User: What is the target, and where is the site?

Advisor: It is a DUF4440 domain-containing protein from Oesophagostomum dentatum, possibly just one domain of it. The site lies across several strands and their adjoining loops, and mixes hydrophobic and charged side chains. Everything said here about structures and binding is computed, not measured.

User: Here is the target: MSPSEEAKTVIKPLFDDYTKHMKDHELDKAAEHLDPNFVAVRVGKKAIFGREQLKKEFEESIEEYGKATSSEVTEEEYVMVGDFAVVKGHFEATSEKKGVVKGKFTQIWRKHGDTYLLLHDEVDLA

And here is the starting minibinder: MKKLTAKELIDLIFKFQLKSINLEFDDSEEEQKFLSKGLGKSAKLFRMAIEYAESDGDDDKLHKEILKEISKIKENFEKEKKELKKKK

In silico complex, binder last:
Amino acid sequence: MSPSEEAKTVIKPLFDDYTKHMKDHELDKAAEHLDPNFVAVRVGKKAIFGREQLKKEFEESIEEYGKATSSEVTEEEYVMVGDFAVVKGHFEATSEKKGVVKGKFTQIWRKHGDTYLLLHDEVDLA
Amino acid sequence: MKKLTAKELIDLIFKFQLKSINLEFDDSEEEQKFLSKGLGKSAKLFRMAIEYAESDGDDDKLHKEILKEISKIKENFEKEKKELKKKK
């Protein structure tokens, strides 16, 4: 099994569960995936640290963009680097207030015992 | 300069990211923008380290470039932090 296939096997269930909870606005469940040192970055705009700031930023994003009426992640790439598993990809979402929003993302998950927790979530909007 | 594995490079970049967060975790909008800029620069390093890992750690040229970029970014971060504090 290649490192990329190993990373996908390990991380895709976690990535999908996190993403689903975020889409469904189940923020407490999404937050269960977060490393204690979690950082989210919107490149060139802002950074947040931790679970509470993530929830606040998500709610502010909904107010700014409205809810996503559709979303798609494409060109997913998985890389295993020691105790880190990285997923990169492109996304496109249709927002209620700002139309089509596109960008790239990079997530770094760090091993904690038998699971991984999301340590870094970076979004670079087009 | 020691040759590091891809894992060690990612650990080094993450330690820099944490240092950035701990030094600049303040409520002001100006400091949040400074933090975001620094974390954006660390994201470039992560992408380079991932590329190095994909070469199975055999790209000595890329390894040197990553270490050089880490040093440059750390130096610029400290300089910009000092300038931010002067404006306060």

What happens with the binder mutation Ser36 to Glu, in helix 2?

Advisor: Predicted binding is much stronger. The starting design cannot be placed reliably on the target, whereas this variant settles with Glu36 against the target's Ala47. The longer side chain may help anchor helix 2, though that contact alone hardly explains so large a gain. This becomes the running best.

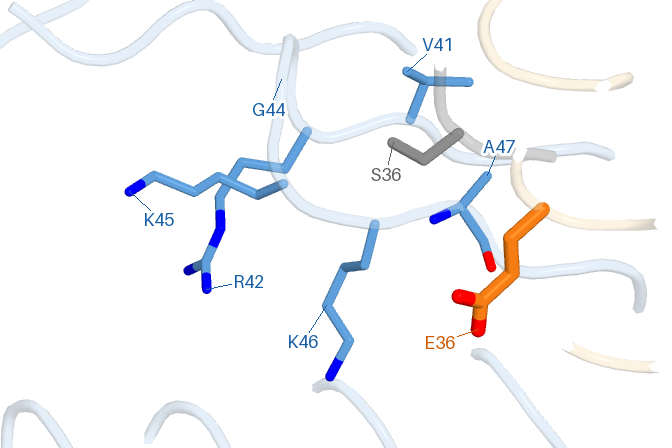
Ser36 to Glu near the target's Lys45, Lys46 and Ala47, with the old side chain gray, the new one orange and target residues blue. Here and below, any dashes link polar atoms that lie close in one sampled model; the description keeps to bonds found in a majority of the models.

User: What about Ala6 to Phe, in helix 1?

Advisor: Computed binding goes down sharply. Ala6 only grazes the target's Val81, and with Phe the binder has no dependable placement. There may be too little room for a ring, so Ala stays.

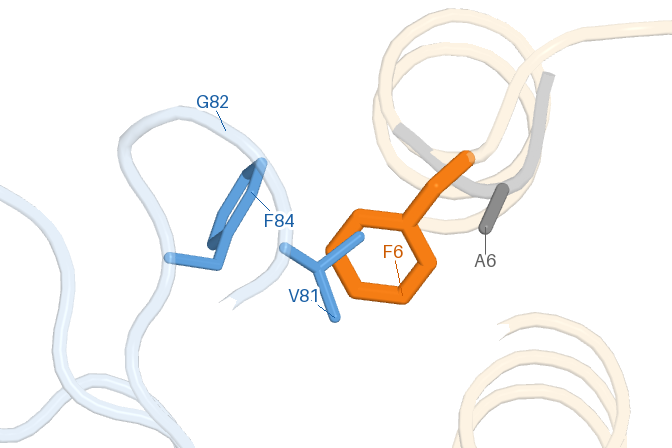
Ala6 to Phe, laid onto the earlier design's pose, near the target's Val81, Gly82 and Phe84.

User: And Ala6 to Leu with Leu18 to Ser?

Advisor: The pair is predicted to diminish binding greatly, and is dropped. The binder's position again becomes uncertain. Leu6 could crowd the target's Val81, while small, polar Ser18 could give up Leu18's contact with the target's Asn37. Either might be responsible.

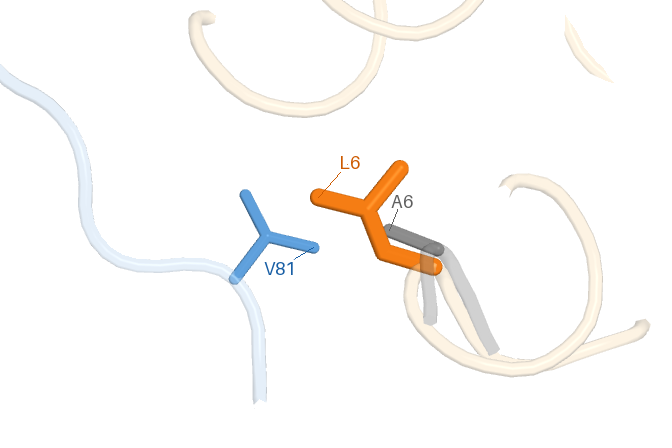
Ala6 to Leu beside the target's Val81.

User: How do Ala6 to Val, Gln17 to Asn and Glu54 to Asp fare together?

Advisor: Predicted binding is far weaker, with no clear docking, so none is kept. In the running best, Gln17 rests on the target's Val39. Glu54 touches the target's Val79 and forms a salt bridge with its Lys88, despite lying near its Glu77. Shorter side chains might fall short of these partners, but this variant also enlarges residue 6, like the previous two.

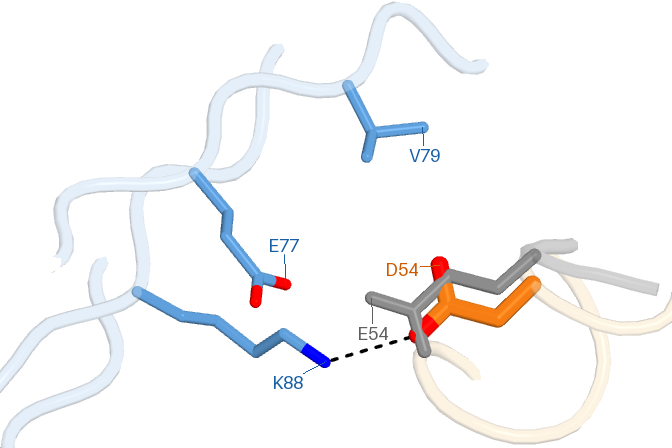
Glu54 to Asp near the target's Glu77, Val79 and Lys88.

User: What about Arg47 to Gln with Glu54 to Asn, both in helix 2?

Advisor: Computed binding falls steeply, and no trustworthy arrangement emerges. The binder's Arg47 lies against the target's Glu122 in a salt bridge, and Glu54 pairs with the target's Lys88. Neutral amides can make neither bridge, a plausible cause, though the two effects cannot be separated. The running best stands.

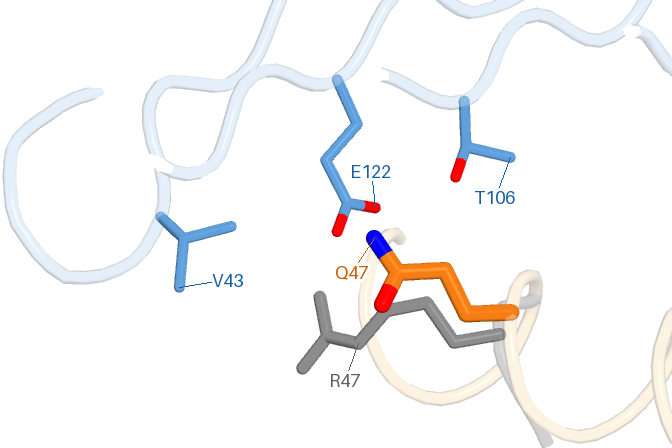
Arg47 to Gln, laid onto the earlier design's pose, near the target's Val43, Thr106 and Glu122.

User: What do Lys7 to Glu and Gly40 to Phe do?

Advisor: Together they are predicted to boost binding greatly, and both carry forward. In helix 2, Gly40 merely brushes the target's Val41, whereas Phe40 covers Val41, Lys45, Lys46 and Ala47. In helix 1, Lys7 touches the target's Gly82 and forms a salt bridge with its Asp83. Glu7 trades that bridge for a hydrogen bond to Asp83's backbone and contacts Val81, Gly82 and Phe84, at the price of neighboring negative charges.

Elsewhere, the binder's Glu36 gains a hydrogen bond to the backbone of the target's Ala47, Leu39 meets the target's Ile48, and Glu54 leaves the target's Val79. Broader contact may explain the gain, but neither mutation can be credited alone.

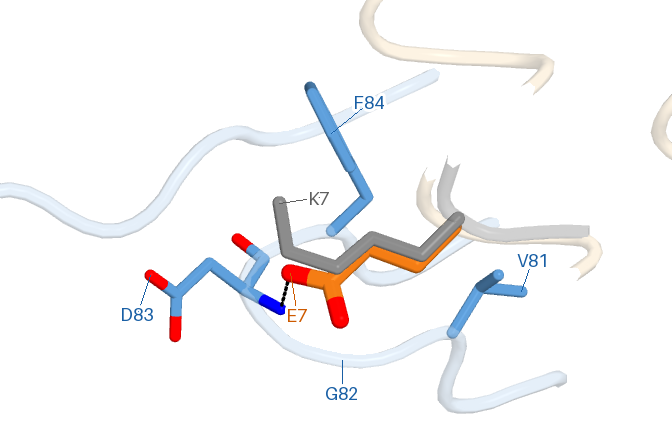
Lys7 to Glu near the target's Val81, Gly82, Asp83 and Phe84.

User: How about Ile10 to Phe, Glu54 to Lys and Asp58 to Lys?

Advisor: Predicted binding is stronger, making this the running best. Ile10, in helix 1, touches the target's Val81 and Phe84; the larger Phe10 also reaches Val86 and Ile108, likely burying more hydrophobic surface. Lys54 forms a salt bridge with the target's Glu77 and touches Val79. It now faces a like charge in the target's Lys88, but the binder's Glu51 takes over that bridge. Loop residue 58 has no lasting contact either way.

Meanwhile, the binder's Phe14 gains the target's Phe84, Glu7 slips off Val81 and Phe84, and the binder's Phe46 loses the target's His120. No mutation's share is isolated.

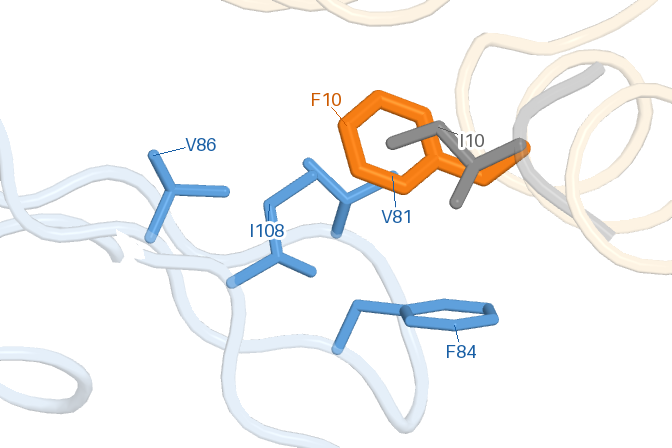
Ile10 to Phe among the target's Val81, Phe84, Val86 and Ile108.

User: What about Leu18 to Ile, Asp26 to Glu and Lys41 to Asn?

Advisor: Computed binding holds about level, so they are not kept. Ile18 touches the target's Asn37 as the similar-sized Leu does, and binder residues 26 and 41 make no consistent contact. Gln17 adds a hydrogen bond to Asn37's backbone without evident benefit.

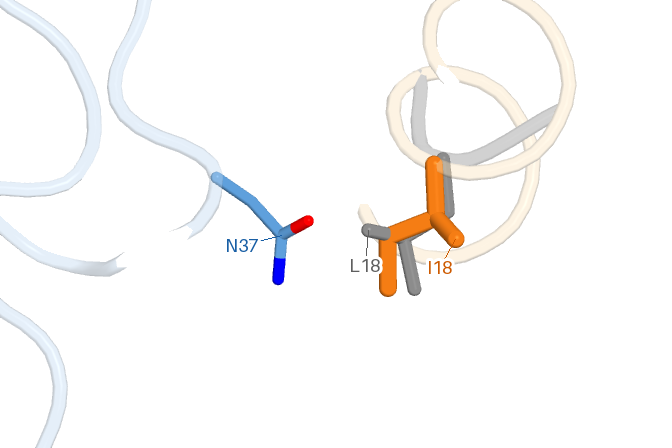
Leu18 to Ile beside the target's Asn37.

User: And Gln17 to Arg, Asp26 to Asn and Phe40 to Gly?

Advisor: Predicted binding is about the same, and the running best stays. Like Gln17, Arg17 touches the target's Val39 and hydrogen bonds to its His120, while loop residue 26 remains uninvolved. Gly40 gives up the ring's broad contact, only skimming the target's Ala47, and Glu7 no longer sits close to the target's Asp83. Phe40 thus seems dispensable here, unless the other mutations offset its loss.

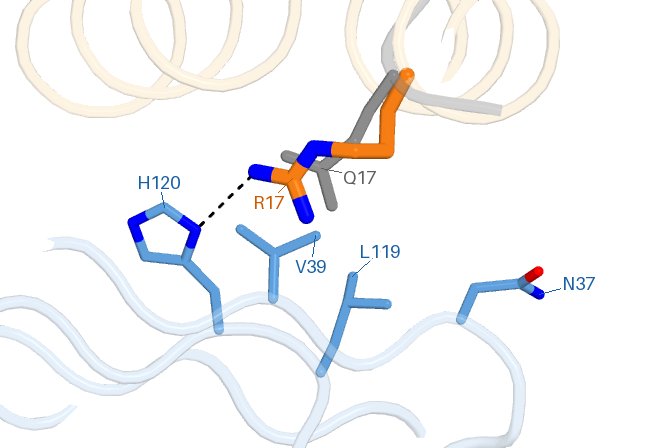
Gln17 to Arg near the target's Asn37, Val39, Leu119 and His120.

User: What do Phe14 to Leu and Leu18 to Ile do, both in helix 1?

Advisor: Computed binding hardly moves, and neither is adopted. Leu14 retains the ring's contacts with the target's Phe84, Arg110 and Leu119, and Ile18 stays on its Asn37. Glu7 regains Val81 and Phe84, and Gln17 bonds to Asn37's backbone, to no clear advantage.

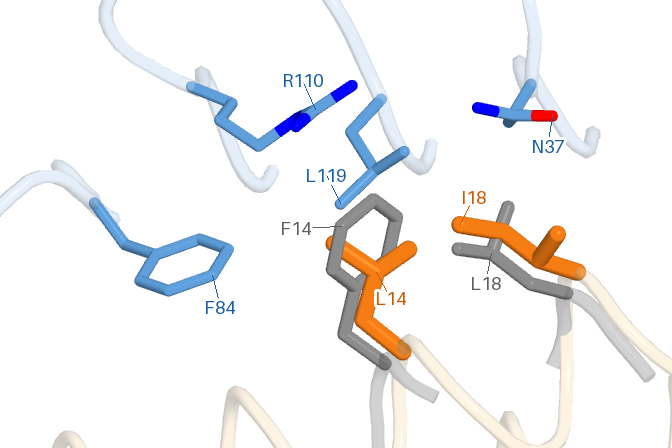
Phe14 to Leu and Leu18 to Ile near the target's Asn37, Phe84, Arg110 and Leu119.

User: How about Ser28 to Thr with Gln32 to Asn?

Advisor: Predicted binding is essentially unchanged. Neither the loop position nor the one in helix 2 engages the target steadily, before or after, so both mutations are left behind.

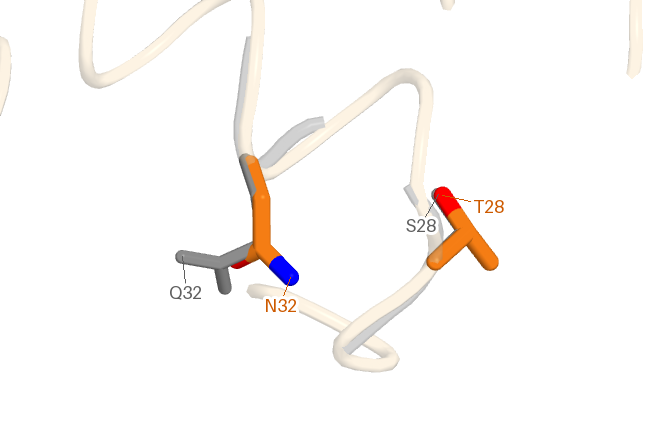
Ser28 to Thr and Gln32 to Asn, with no target residue close enough to draw.

User: What happens with Ile21 to Phe?

Advisor: It is predicted to diminish binding, so Ile stays. From helix 1, Ile21 contacts the target's Asn37, Val39 and Phe49, while Phe21 keeps only Phe49. The binder's Phe14 also loses the target's Phe84, although Glu7 picks up that residue and Val81. A flat ring probably fits this spot less well than a compact, branched side chain.

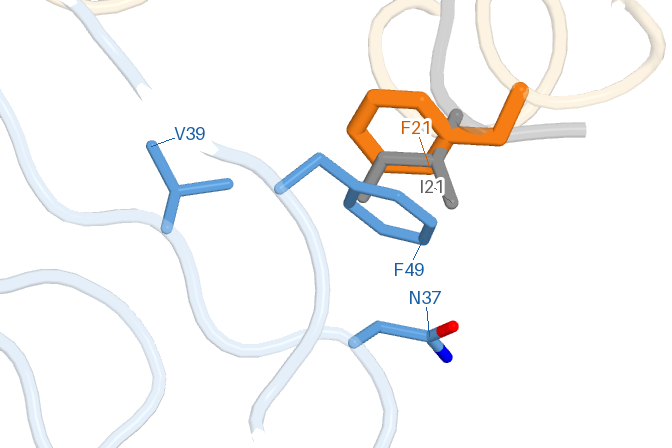
Ile21 to Phe near the target's Asn37, Val39 and Phe49.

User: And Gln17 to Ser?

Advisor: Computed binding stays roughly where it is, and Gln remains. The short Ser loses the hydrogen bond to the target's His120 and scarcely reaches its Val39, suggesting that those contacts contribute little in this design.

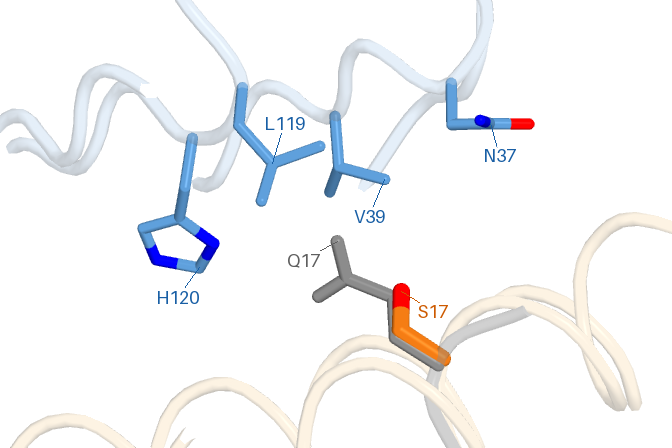
Gln17 to Ser near the target's Asn37, Val39, Leu119 and His120.

User: What about Phe14 to Leu alone?

Advisor: Predicted binding is comparable, so Phe stays. Leu again contacts the target's Phe84, Arg110 and Leu119, implying that an aromatic ring is unnecessary. Elsewhere, Glu7 gains the target's Val81 and Phe84, Ile50 gains its Ile108, and Ile21 loses its Asn37.

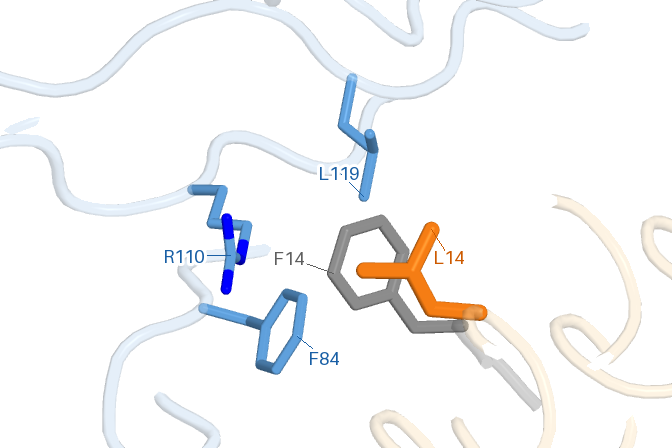
Phe14 to Leu near the target's Phe84, Arg110 and Leu119.

User: How does Leu35 to Thr fare, in helix 2?

Advisor: Computed binding shows no real change, and Leu is retained. Thr35 meets the target's Phe49, where Leu has no regular partner. Glu7 and the binder's Phe46 regain the target's Val81 and His120 respectively, but Leu39 loses its Ile48, so the shifts may cancel.

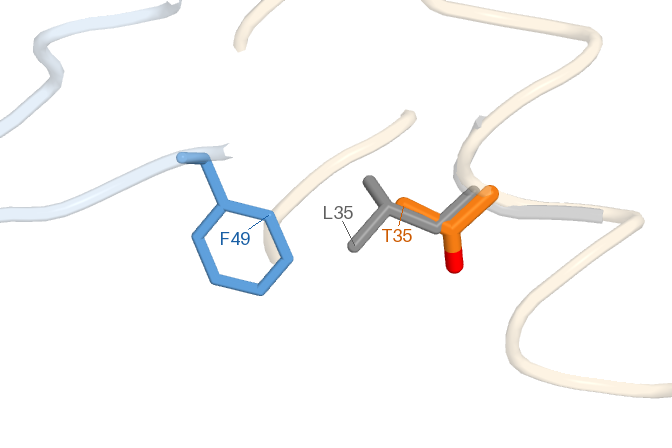
Leu35 to Thr beside the target's Phe49.

User: What about Asn76 to Glu, in helix 3?

Advisor: Predicted binding is much the same, so Asn stays. Neither side chain has a stable contact with the target, and the added charge apparently finds no partner there.

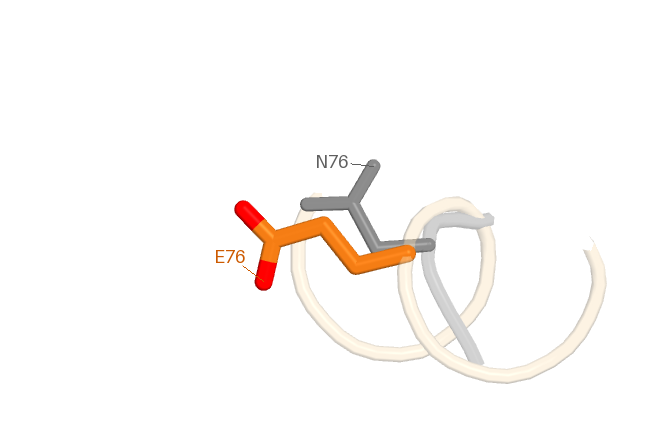
Asn76 to Glu, with no target residue close enough to draw.

User: And Glu65 to Asp?

Advisor: Computed binding remains level, and Glu is kept. The mutation shortens an acidic side chain in helix 3 that stays off the interface either way.

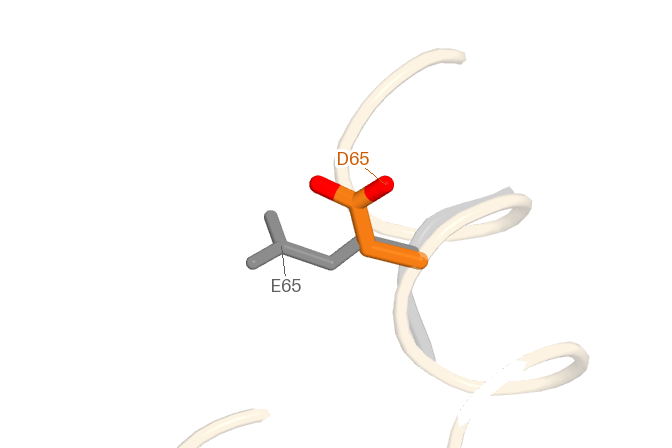
Glu65 to Asp, with no target residue close enough to draw.

User: What does Asp56 to Gly do?

Advisor: It leaves predicted binding about unchanged and is not adopted. Gly removes a charge and may loosen this loop, but neither residue keeps contact with the target.

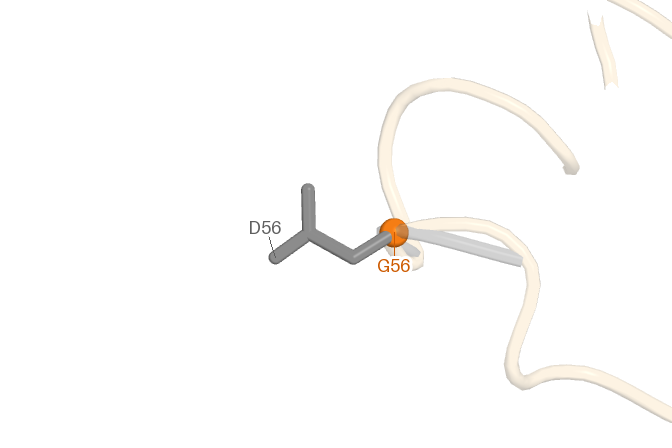
Asp56 to Gly, with no target residue close enough to draw.

User: Which design is best overall?

Advisor: The one combining Lys7 to Glu, Ile10 to Phe, Ser36 to Glu, Gly40 to Phe, Glu54 to Lys and Asp58 to Lys. Its predicted binding is far stronger than the starting design's, and its interface is modelled with confidence.

Its sequence is: MKKLTAEELFDLIFKFQLKSINLEFDDSEEEQKFLEKGLFKSAKLFRMAIEYAKSDGKDDKLHKEILKEISKIKENFEKEKKELKKKK

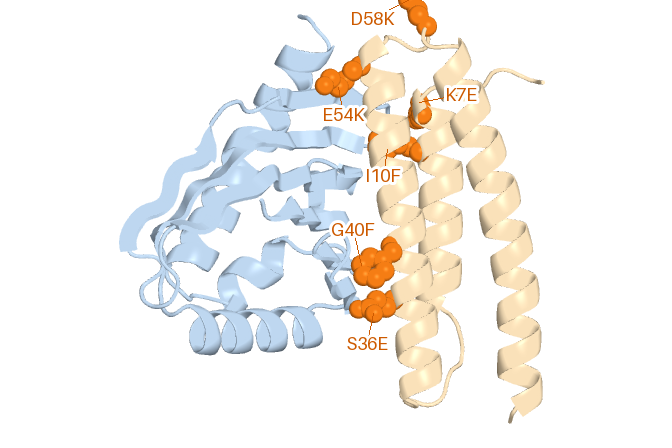
The whole final complex, with the target pale blue, the binder pale orange and side chains that differ from the start as orange spheres.

User: So what does this target want from a binder?

Advisor: The predictions favor two helices laying hydrophobic side chains across its strands. On helix 1, that means Phe10 over the target's Val81, Phe84, Val86 and Ile108, Phe or Leu at 14, Leu or Ile at 18, and Ile21 by the target's Val39 and Phe49. On helix 2, Leu39, Ala43, Phe46 and Ile50 extend the hydrophobic contact.

Charged residues complete the favored interface. Glu36 by the target's Ala47 is the only gain traced to a single mutation. The binder's Arg47, Glu51 and Lys54 pair with the target's Glu122, Lys88 and Glu77 respectively. Glu7 and Phe40 arrive together in a large predicted gain, though the ring appears optional later. Position 17 tolerates varied polar side chains in the best design, and the mutations tried in the loops and helix 3 show no benefit of their own.

The predictions argue against Phe, and probably anything larger than Ala, at position 6, against Phe at 21, and against neutralizing positions 47 and 54 together.